The target was a GNAT family N-acetyltransferase from Pseudomonas.

Target sequence: MTPFRIRDLENTDVEALLAFEIHNREWFESHIDARDPAFYSGTGVTDHIESYLADFAAGAWHPFVIEDSNGRIVGRANLKSIHSPHGCAEVGYRIDQRVCGQGLATQALQHLIEAARVRWELTQLVAYVYERNVGSRKVLERCGFVPDALSGSEEIEGGGRFVLSI

Starting binder sequence: SILSGMSPAQLAELRRLIERFENGDGDDPELRRAFLRFQRRHRKAMRYLRAALVFGEPIGDALDDRDARLLRRMFRAYDPDFFSAVADR

A model of the two together, with the target as the first chain:
Amino acid sequence: MTPFRIRDLENTDVEALLAFEIHNREWFESHIDARDPAFYSGTGVTDHIESYLADFAAGAWHPFVIEDSNGRIVGRANLKSIHSPHGCAEVGYRIDQRVCGQGLATQALQHLIEAARVRWELTQLVAYVYERNVGSRKVLERCGFVPDALSGSEEIEGGGRFVLSI
Amino acid sequence: SILSGMSPAQLAELRRLIERFENGDGDDPELRRAFLRFQRRHRKAMRYLRAALVFGEPIGDALDDRDARLLRRMFRAYDPDFFSAVADR
Repeated sequence: MTPFRIRDLENTDVEALLAFEIHNREWFESHIDARDPAFYSGTGVTDHIESYLADFAAGAWHPFVIEDSNGRIVGRANLKSIHSPHGCAEVGYRIDQRVCGQGLATQALQHLIEAARVRWELTQLVAYVYERNVGSRKVLERCGFVPDALSGSEEIEGGGRFVLSI
Repeated sequence: SILSGMSPAQLAELRRLIERFENGDGDDPELRRAFLRFQRRHRKAMRYLRAALVFGEPIGDALDDRDARLLRRMFRAYDPDFFSAVADR
């Protein structure tokens, strides 16, 4: 029995997702760009979830949450900008600071790769990670992502583009 | 193509946003809000445009190379999900 479960985002996740994002706000902002302050409210997260689920229904996004054994959300994982005619998508994930170092980010990314291959029949995944975000880069590399030299230029200031063929 | 998803008027609005970005400070909160409103109003077309720019695909004749580069910078600057991977080791 695993202590964590990865499942699709649901419209009933408002409170659990808000708590997760508030609790980890400073941690995430140290690694990636900040969200609008308005996001950190019941209304803001409700709108966010509705937008993500609309994109999921349209076949453009696949949002997941990661739950612990108590049903708390401790992570998120997303296939983003799914572009089925060309078989590609972007990936993103974020893990609660208190459960980092337990292989959960790797597990989340493997889940995204499996969904991309099986459900969406994609052949390429892309990730954008800031250079300072060493932990996320190691997770990407562990899962077989490699730097994309053509897109690692000055136009992505302070960050890099990573690709995986699947 | 991007053109099939946007009217000439919609494309003209997008070009005006790109021009403002080039001529102004990219940290302008009003421009960021205007870009995000445009993105929400034209979600399907902007989603395809973002994907084309992310995956290095042609976006047709509607935007020249300069406008395409500026638009890519706008997505990077204003979309909080562009760099959205966080893990600790």

Nothing was tested at the bench, so every structure and binding outcome here is a model's prediction.

The first candidate changed binder Glu57 to Leu and Phe83 to Gly. Glu57 had hydrogen-bonded to target His83 and His86, while Phe83 lay against target Tyr128, Val129, Tyr130 and Ile156. Benchmarked against the starting baseline, it ranked about equally for predicted binding and was not kept. Leu57 rested on both histidines, and Gly83 made only a backbone hydrogen bond to target Glu90. A gain may have masked a loss.

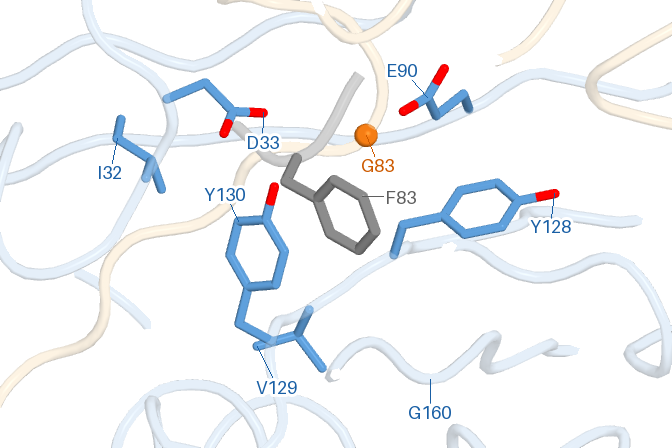
Phe83 to Gly near target Glu90, Tyr128 and Tyr130, with the old side chain gray, the new one orange and target residues blue. These views use one predicted model apiece and draw its polar contacts as dashes; a bond that most other predictions lack is treated as absent in the text.

Next, binder Glu57 went to Arg, and Ala87, which touched target Tyr93, to Arg. The variant was annotated as affinity-lowering in the model. Arg57 contacted only target His86, and Arg87 left Tyr93 for target Ala105, Gly135 and Val139, possibly a poor setting for a charge.

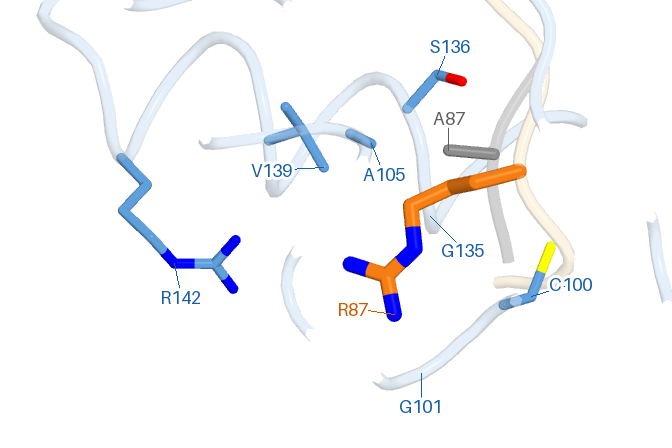
Ala87 to Arg near target Ala105, Gly135 and Val139.

Binder Val54, seated on target Glu90 and Tyr128, was changed to Tyr, together with Phe83 to Asn beside target Tyr128 and Tyr130. In silico, the pair was expected to lower affinity. No reliable bound structure emerged to show why.

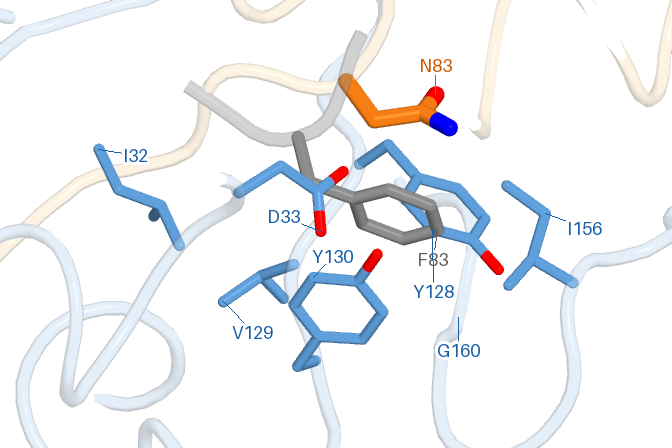
Phe83 to Asn near target Tyr128, Val129 and Tyr130.

Another candidate combined binder Ala51 to Thr, beside target His83, with Val86 to Ala. Val86 had nestled among target Trp27, Phe28, His31, Ile32 and Arg94. Predicted binding ranked level with the baseline, which stayed. Thr51 still touched His83, whereas Ala86 retained only a backbone hydrogen bond to target Ser136. The contacts did not explain this tolerance.

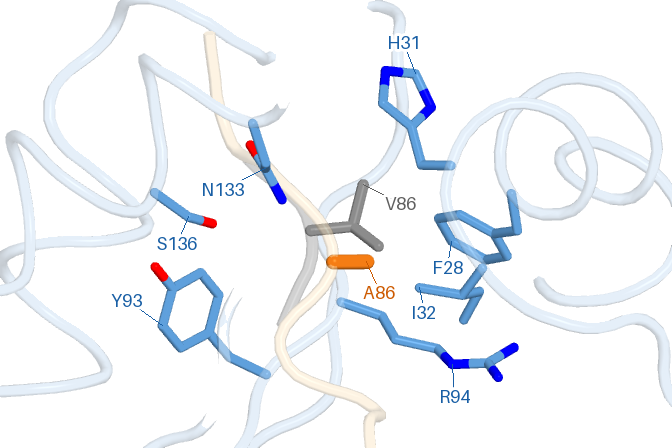
Val86 to Ala near target Phe28, His31 and Ile32.

Binder Arg47, which touched target Ala60, went to Lys, and Asp81 to Pro. Asp81 had formed a salt bridge with target Arg35 and hydrogen bonds with target Tyr52 and Lys80. The model marked the variant as affinity-lowering and could not place it confidently. Proline lacks a carboxylate and constrains the backbone, either of which may have mattered.

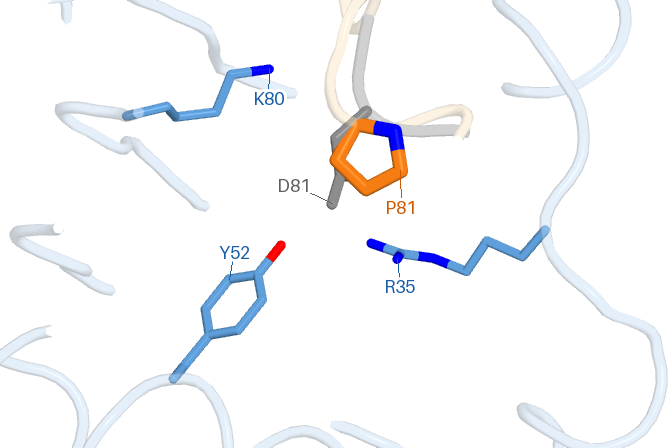
Asp81 to Pro near target Arg35, Tyr52 and Lys80.

Binder Phe55 to His was paired with Ala85 to Ser. Phe55 had leaned on target His83, Cys88, Ala89 and Val126, and Ala85 on target Tyr93. In silico, the substitutions were expected to raise affinity greatly, and this became the baseline. His55 hydrogen-bonded to the backbone of target Ser81, and Ser85 to that of Tyr93. Each kept some packing while satisfying a backbone polar group, a plausible benefit, though neither was tested alone.

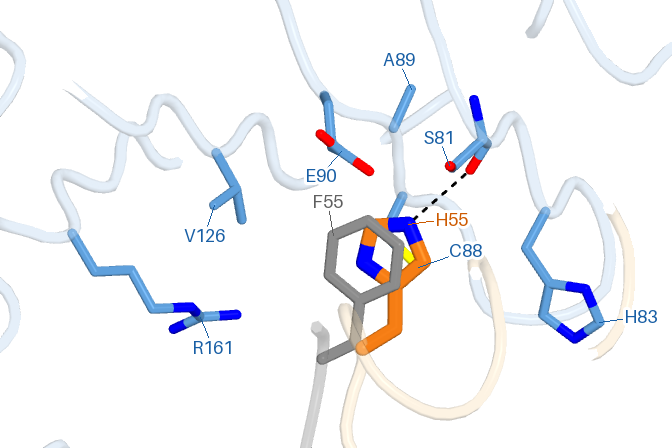
Phe55 to His near target Ser81, Cys88 and Ala89.

Binder Ala87, resting on target Tyr93 with a backbone hydrogen bond to target Ser136, was then changed to Ile. Against the new baseline, it ranked lower for predicted binding. Ile87 lay against target Trp27 and His31 instead, and binder residues 84 to 86 lost backbone hydrogen bonds. The extra bulk probably displaced the loop.

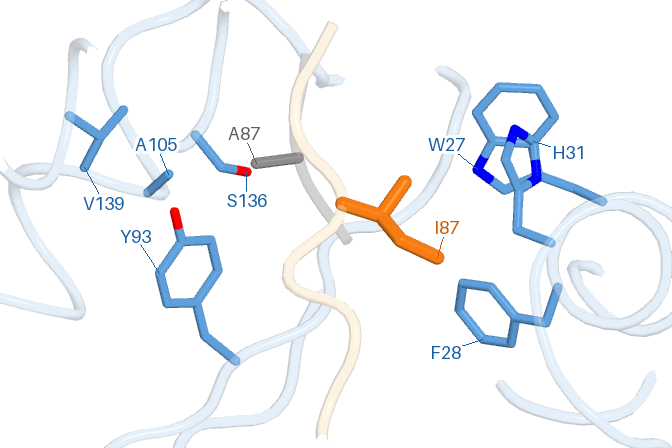
Ala87 to Ile near target Trp27, His31 and Tyr93.

The next candidate changed binder Arg47 to His and Asp88 to Phe. Arg47 now formed a salt bridge with target Asp55 and touched target Trp61, while Asp88 met target Trp27 and Cys100. The predicted effect was affinity-lowering. His47 shifted toward target Ala60, Ser81 and Ile82, and Phe88 found no new partners. Losing the salt bridge may have contributed.

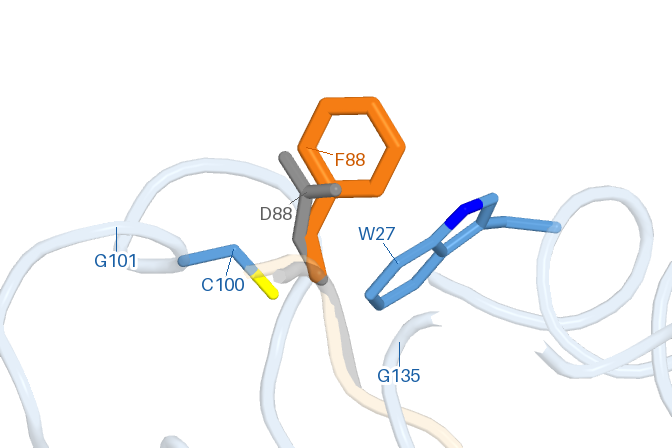
Asp88 to Phe near target Trp27 and Cys100.

Binder Asp81, hydrogen-bonded to target Tyr52 and lying against target Trp61, was changed to Leu. In silico, affinity was expected to fall sharply. Leu81 still touched Tyr52, but its side chain could not hydrogen-bond. With target Arg35 and Lys80 nearby, this site seemed to favor a carboxylate.

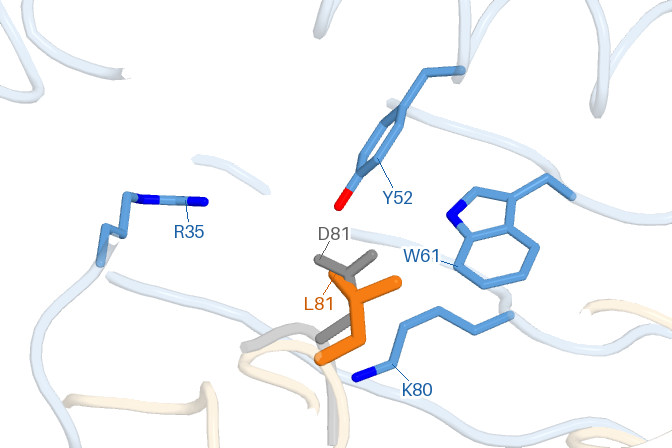
Asp81 to Leu near target Arg35, Tyr52, Trp61 and Lys80.

Binder Phe83 to Gly was tried alone, removing the ring that covered target Tyr128, Val129, Tyr130, Ile156 and Gly159. It ranked below the baseline for modelled binding. Gly83 only grazed target Glu90 and Tyr128, and the binder shifted position, suggesting that the ring was an anchor. Leu57 may have offset this loss in the first candidate.

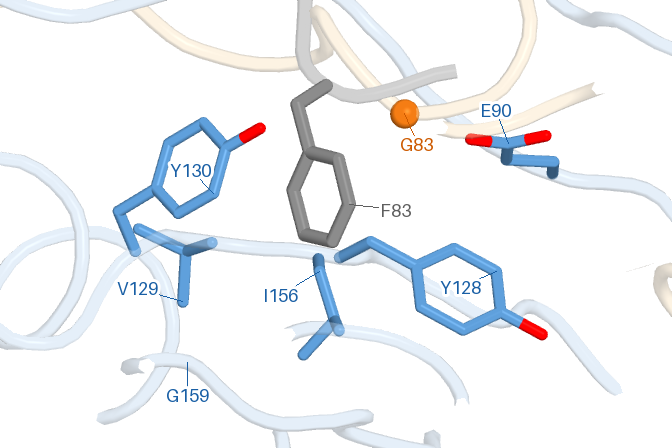
Phe83 to Gly near target Tyr128, Val129, Tyr130 and Ile156.

Binder Arg40, which had no consistent partner, went to Tyr, as did Val54, on target Glu90 and Tyr128. The variant was annotated as strongly affinity-lowering in the model. Tyr40 reached target Ser51, but Tyr54 made little contact, and binder His55 lost its hydrogen bond. Both Tyr54 candidates fared poorly, perhaps because the ring was too large there.

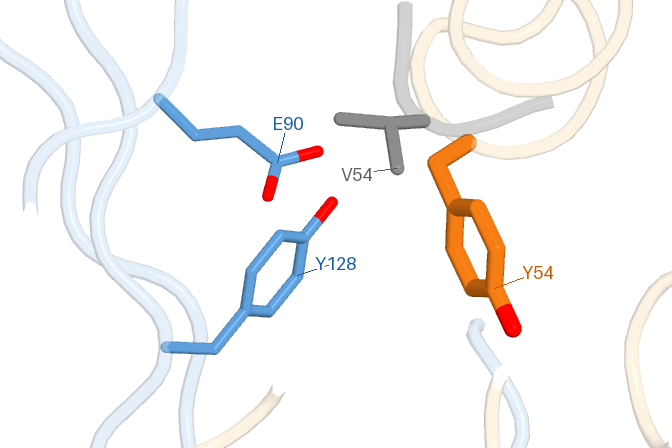
Val54 to Tyr near target Glu90 and Tyr128.

Binder Glu57 to Lys was combined with Arg76 to Glu. Glu57 had touched target His83 and hydrogen-bonded to target His86; Arg76 had touched target Ile156 and hydrogen-bonded to the backbone of target Glu155. In silico, the pair was expected to raise affinity, and it became the baseline. Both new residues kept the packing without those hydrogen bonds, and binder Asp81 regained its salt bridge to target Arg35. Which charge reversal helped was unclear.

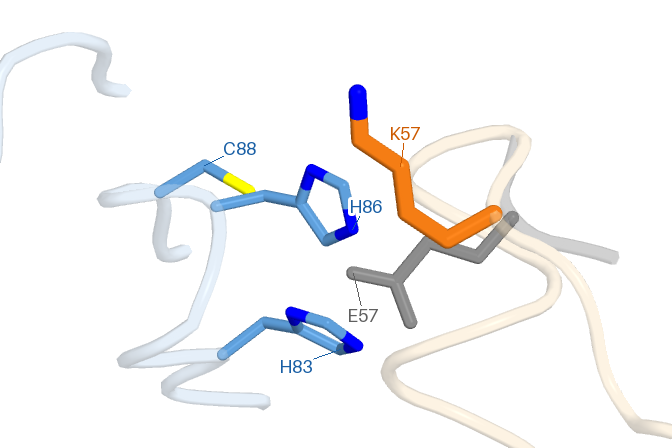
Glu57 to Lys near target His83 and His86.

A further candidate changed binder Ser84, hydrogen-bonded to target Lys80 and Arg94, to Pro, and Ala87, on target Tyr93, to Leu. It ranked far below the baseline for predicted binding. Pro84 lost both bonds and touched target Tyr130, while Leu87 moved to target Phe28. The loop apparently no longer sat as before, consistent with the other enlargements of Ala87.

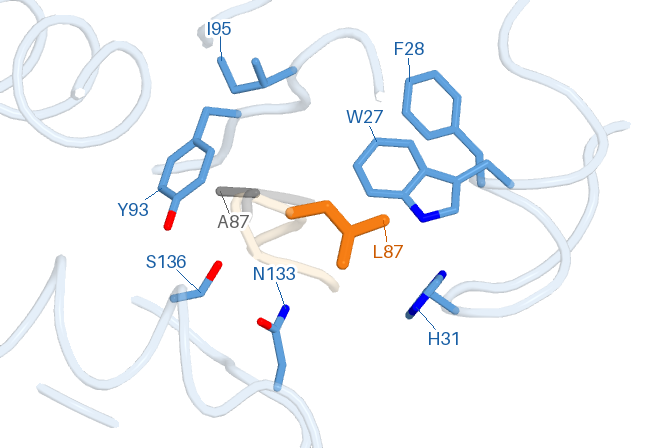
Ala87 to Leu near target Phe28 and Tyr93.

Binder Tyr48, which only brushed target His83, went to Gln, and Arg72 to Lys. Arg72 had hydrogen-bonded to target Tyr128, close to the like charge of target Arg161. The model marked the variant as strongly affinity-lowering. It gave no dependable bound structure, leaving the cause unresolved.

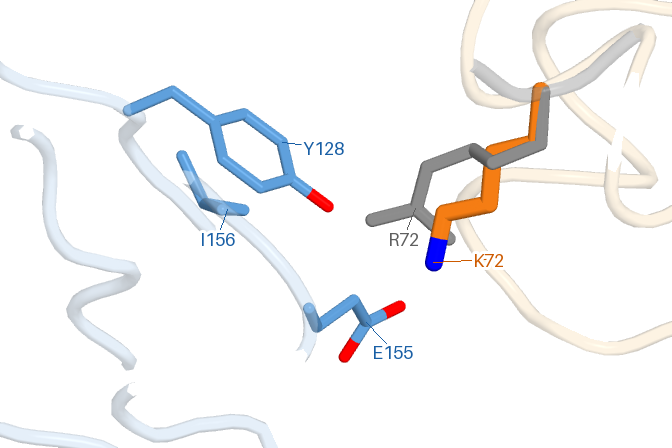
Arg72 to Lys, overlaid on the baseline's pose, near target Tyr128, Glu155 and Ile156.

Binder Lys57, lying across target His83 and His86, was changed to Leu. In silico, this was expected to raise affinity, and it became the baseline. Leu57 touched the same histidines, and binder Arg72 gained packing on target Tyr128. A nonpolar side chain probably covered the histidine rings without the cost of partly burying a charge.

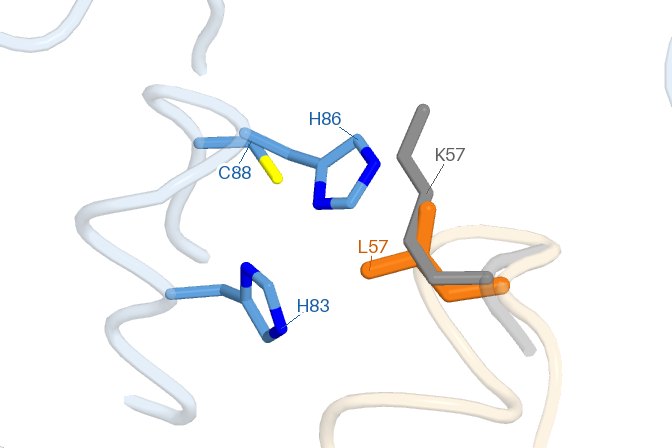
Lys57 to Leu near target His83 and His86.

Binder Leu57, on those histidines, then went to Gln, and Val86, among target Trp27, Phe28, His31 and Ile32, to Thr. Predicted binding ranked lower than the baseline's. Gln57 hydrogen-bonded to target His86 but left His83. Thr86 lost Trp27, His31 and backbone bonds to target Ile95 and Ser136. Added polarity may have suited neither site.

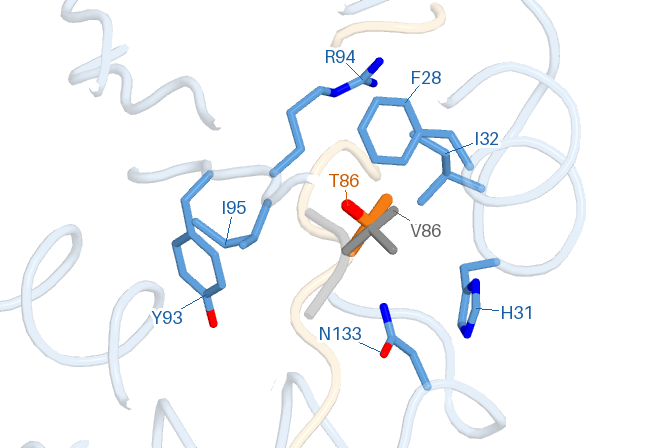
Val86 to Thr near target Phe28, His31 and Ile32.

Binder Phe83 to Gly, at the target Tyr128 patch, was paired with Val86 to Asn, in the pocket by target Trp27. The predicted effect was strongly affinity-lowering. Gly83 made only glancing contacts. Asn86 hydrogen-bonded to the backbone of target Ile95 but lost Trp27 and Ile32, which may have compounded the known cost of removing the ring.

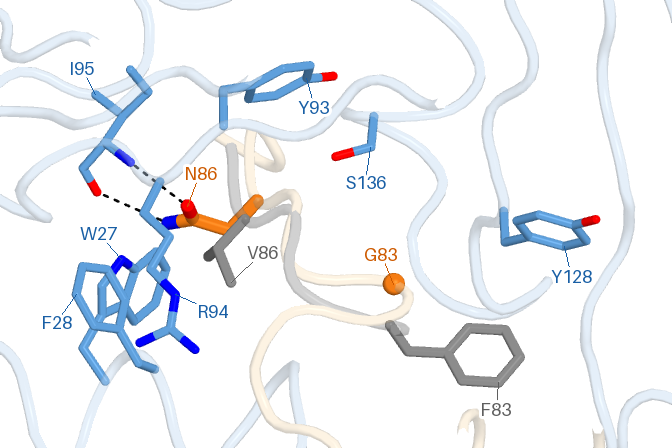
Val86 to Asn and Phe83 to Gly near target Trp27, Phe28, Ile95 and Tyr128.

The best design carried Phe55 to His, Glu57 to Leu, Arg76 to Glu and Ala85 to Ser. It had a confidently modelled interface and ranked far above the start for predicted binding.

Final sequence: SILSGMSPAQLAELRRLIERFENGDGDDPELRRAFLRFQRRHRKAMRYLRAALVHGLPIGDALDDRDARLLRRMFEAYDPDFFSSVADR

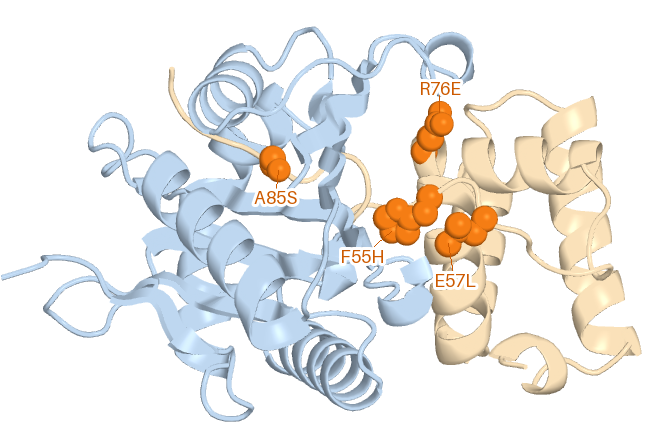
The whole final complex, with the target pale blue, the binder pale orange and side chains that differ from the start as orange spheres.

The predictions favored an interface carried by binder residues 43 to 57 and the loop from 81 to 88. In the first stretch, they favored Arg47 by target Asp55, a compact Val54, His55 bonding to the backbone of target Ser81, and nonpolar Leu57 across target His83 and His86. In the loop, they favored acidic Asp81 near target Arg35 and Tyr52, aromatic Phe83 on the target Tyr128 patch, and small residues at 84, 85 and 87, with Ser85 bonding to the backbone of target Tyr93. Position 86 appeared to suit a small nonpolar side chain.

The clearest things to avoid, each tested alone, were Leu at binder position 81, Gly at 83 and Ile at 87. Tyr54, loop prolines and polar residues at 86 also accompanied weaker predicted binding, but only in paired substitutions.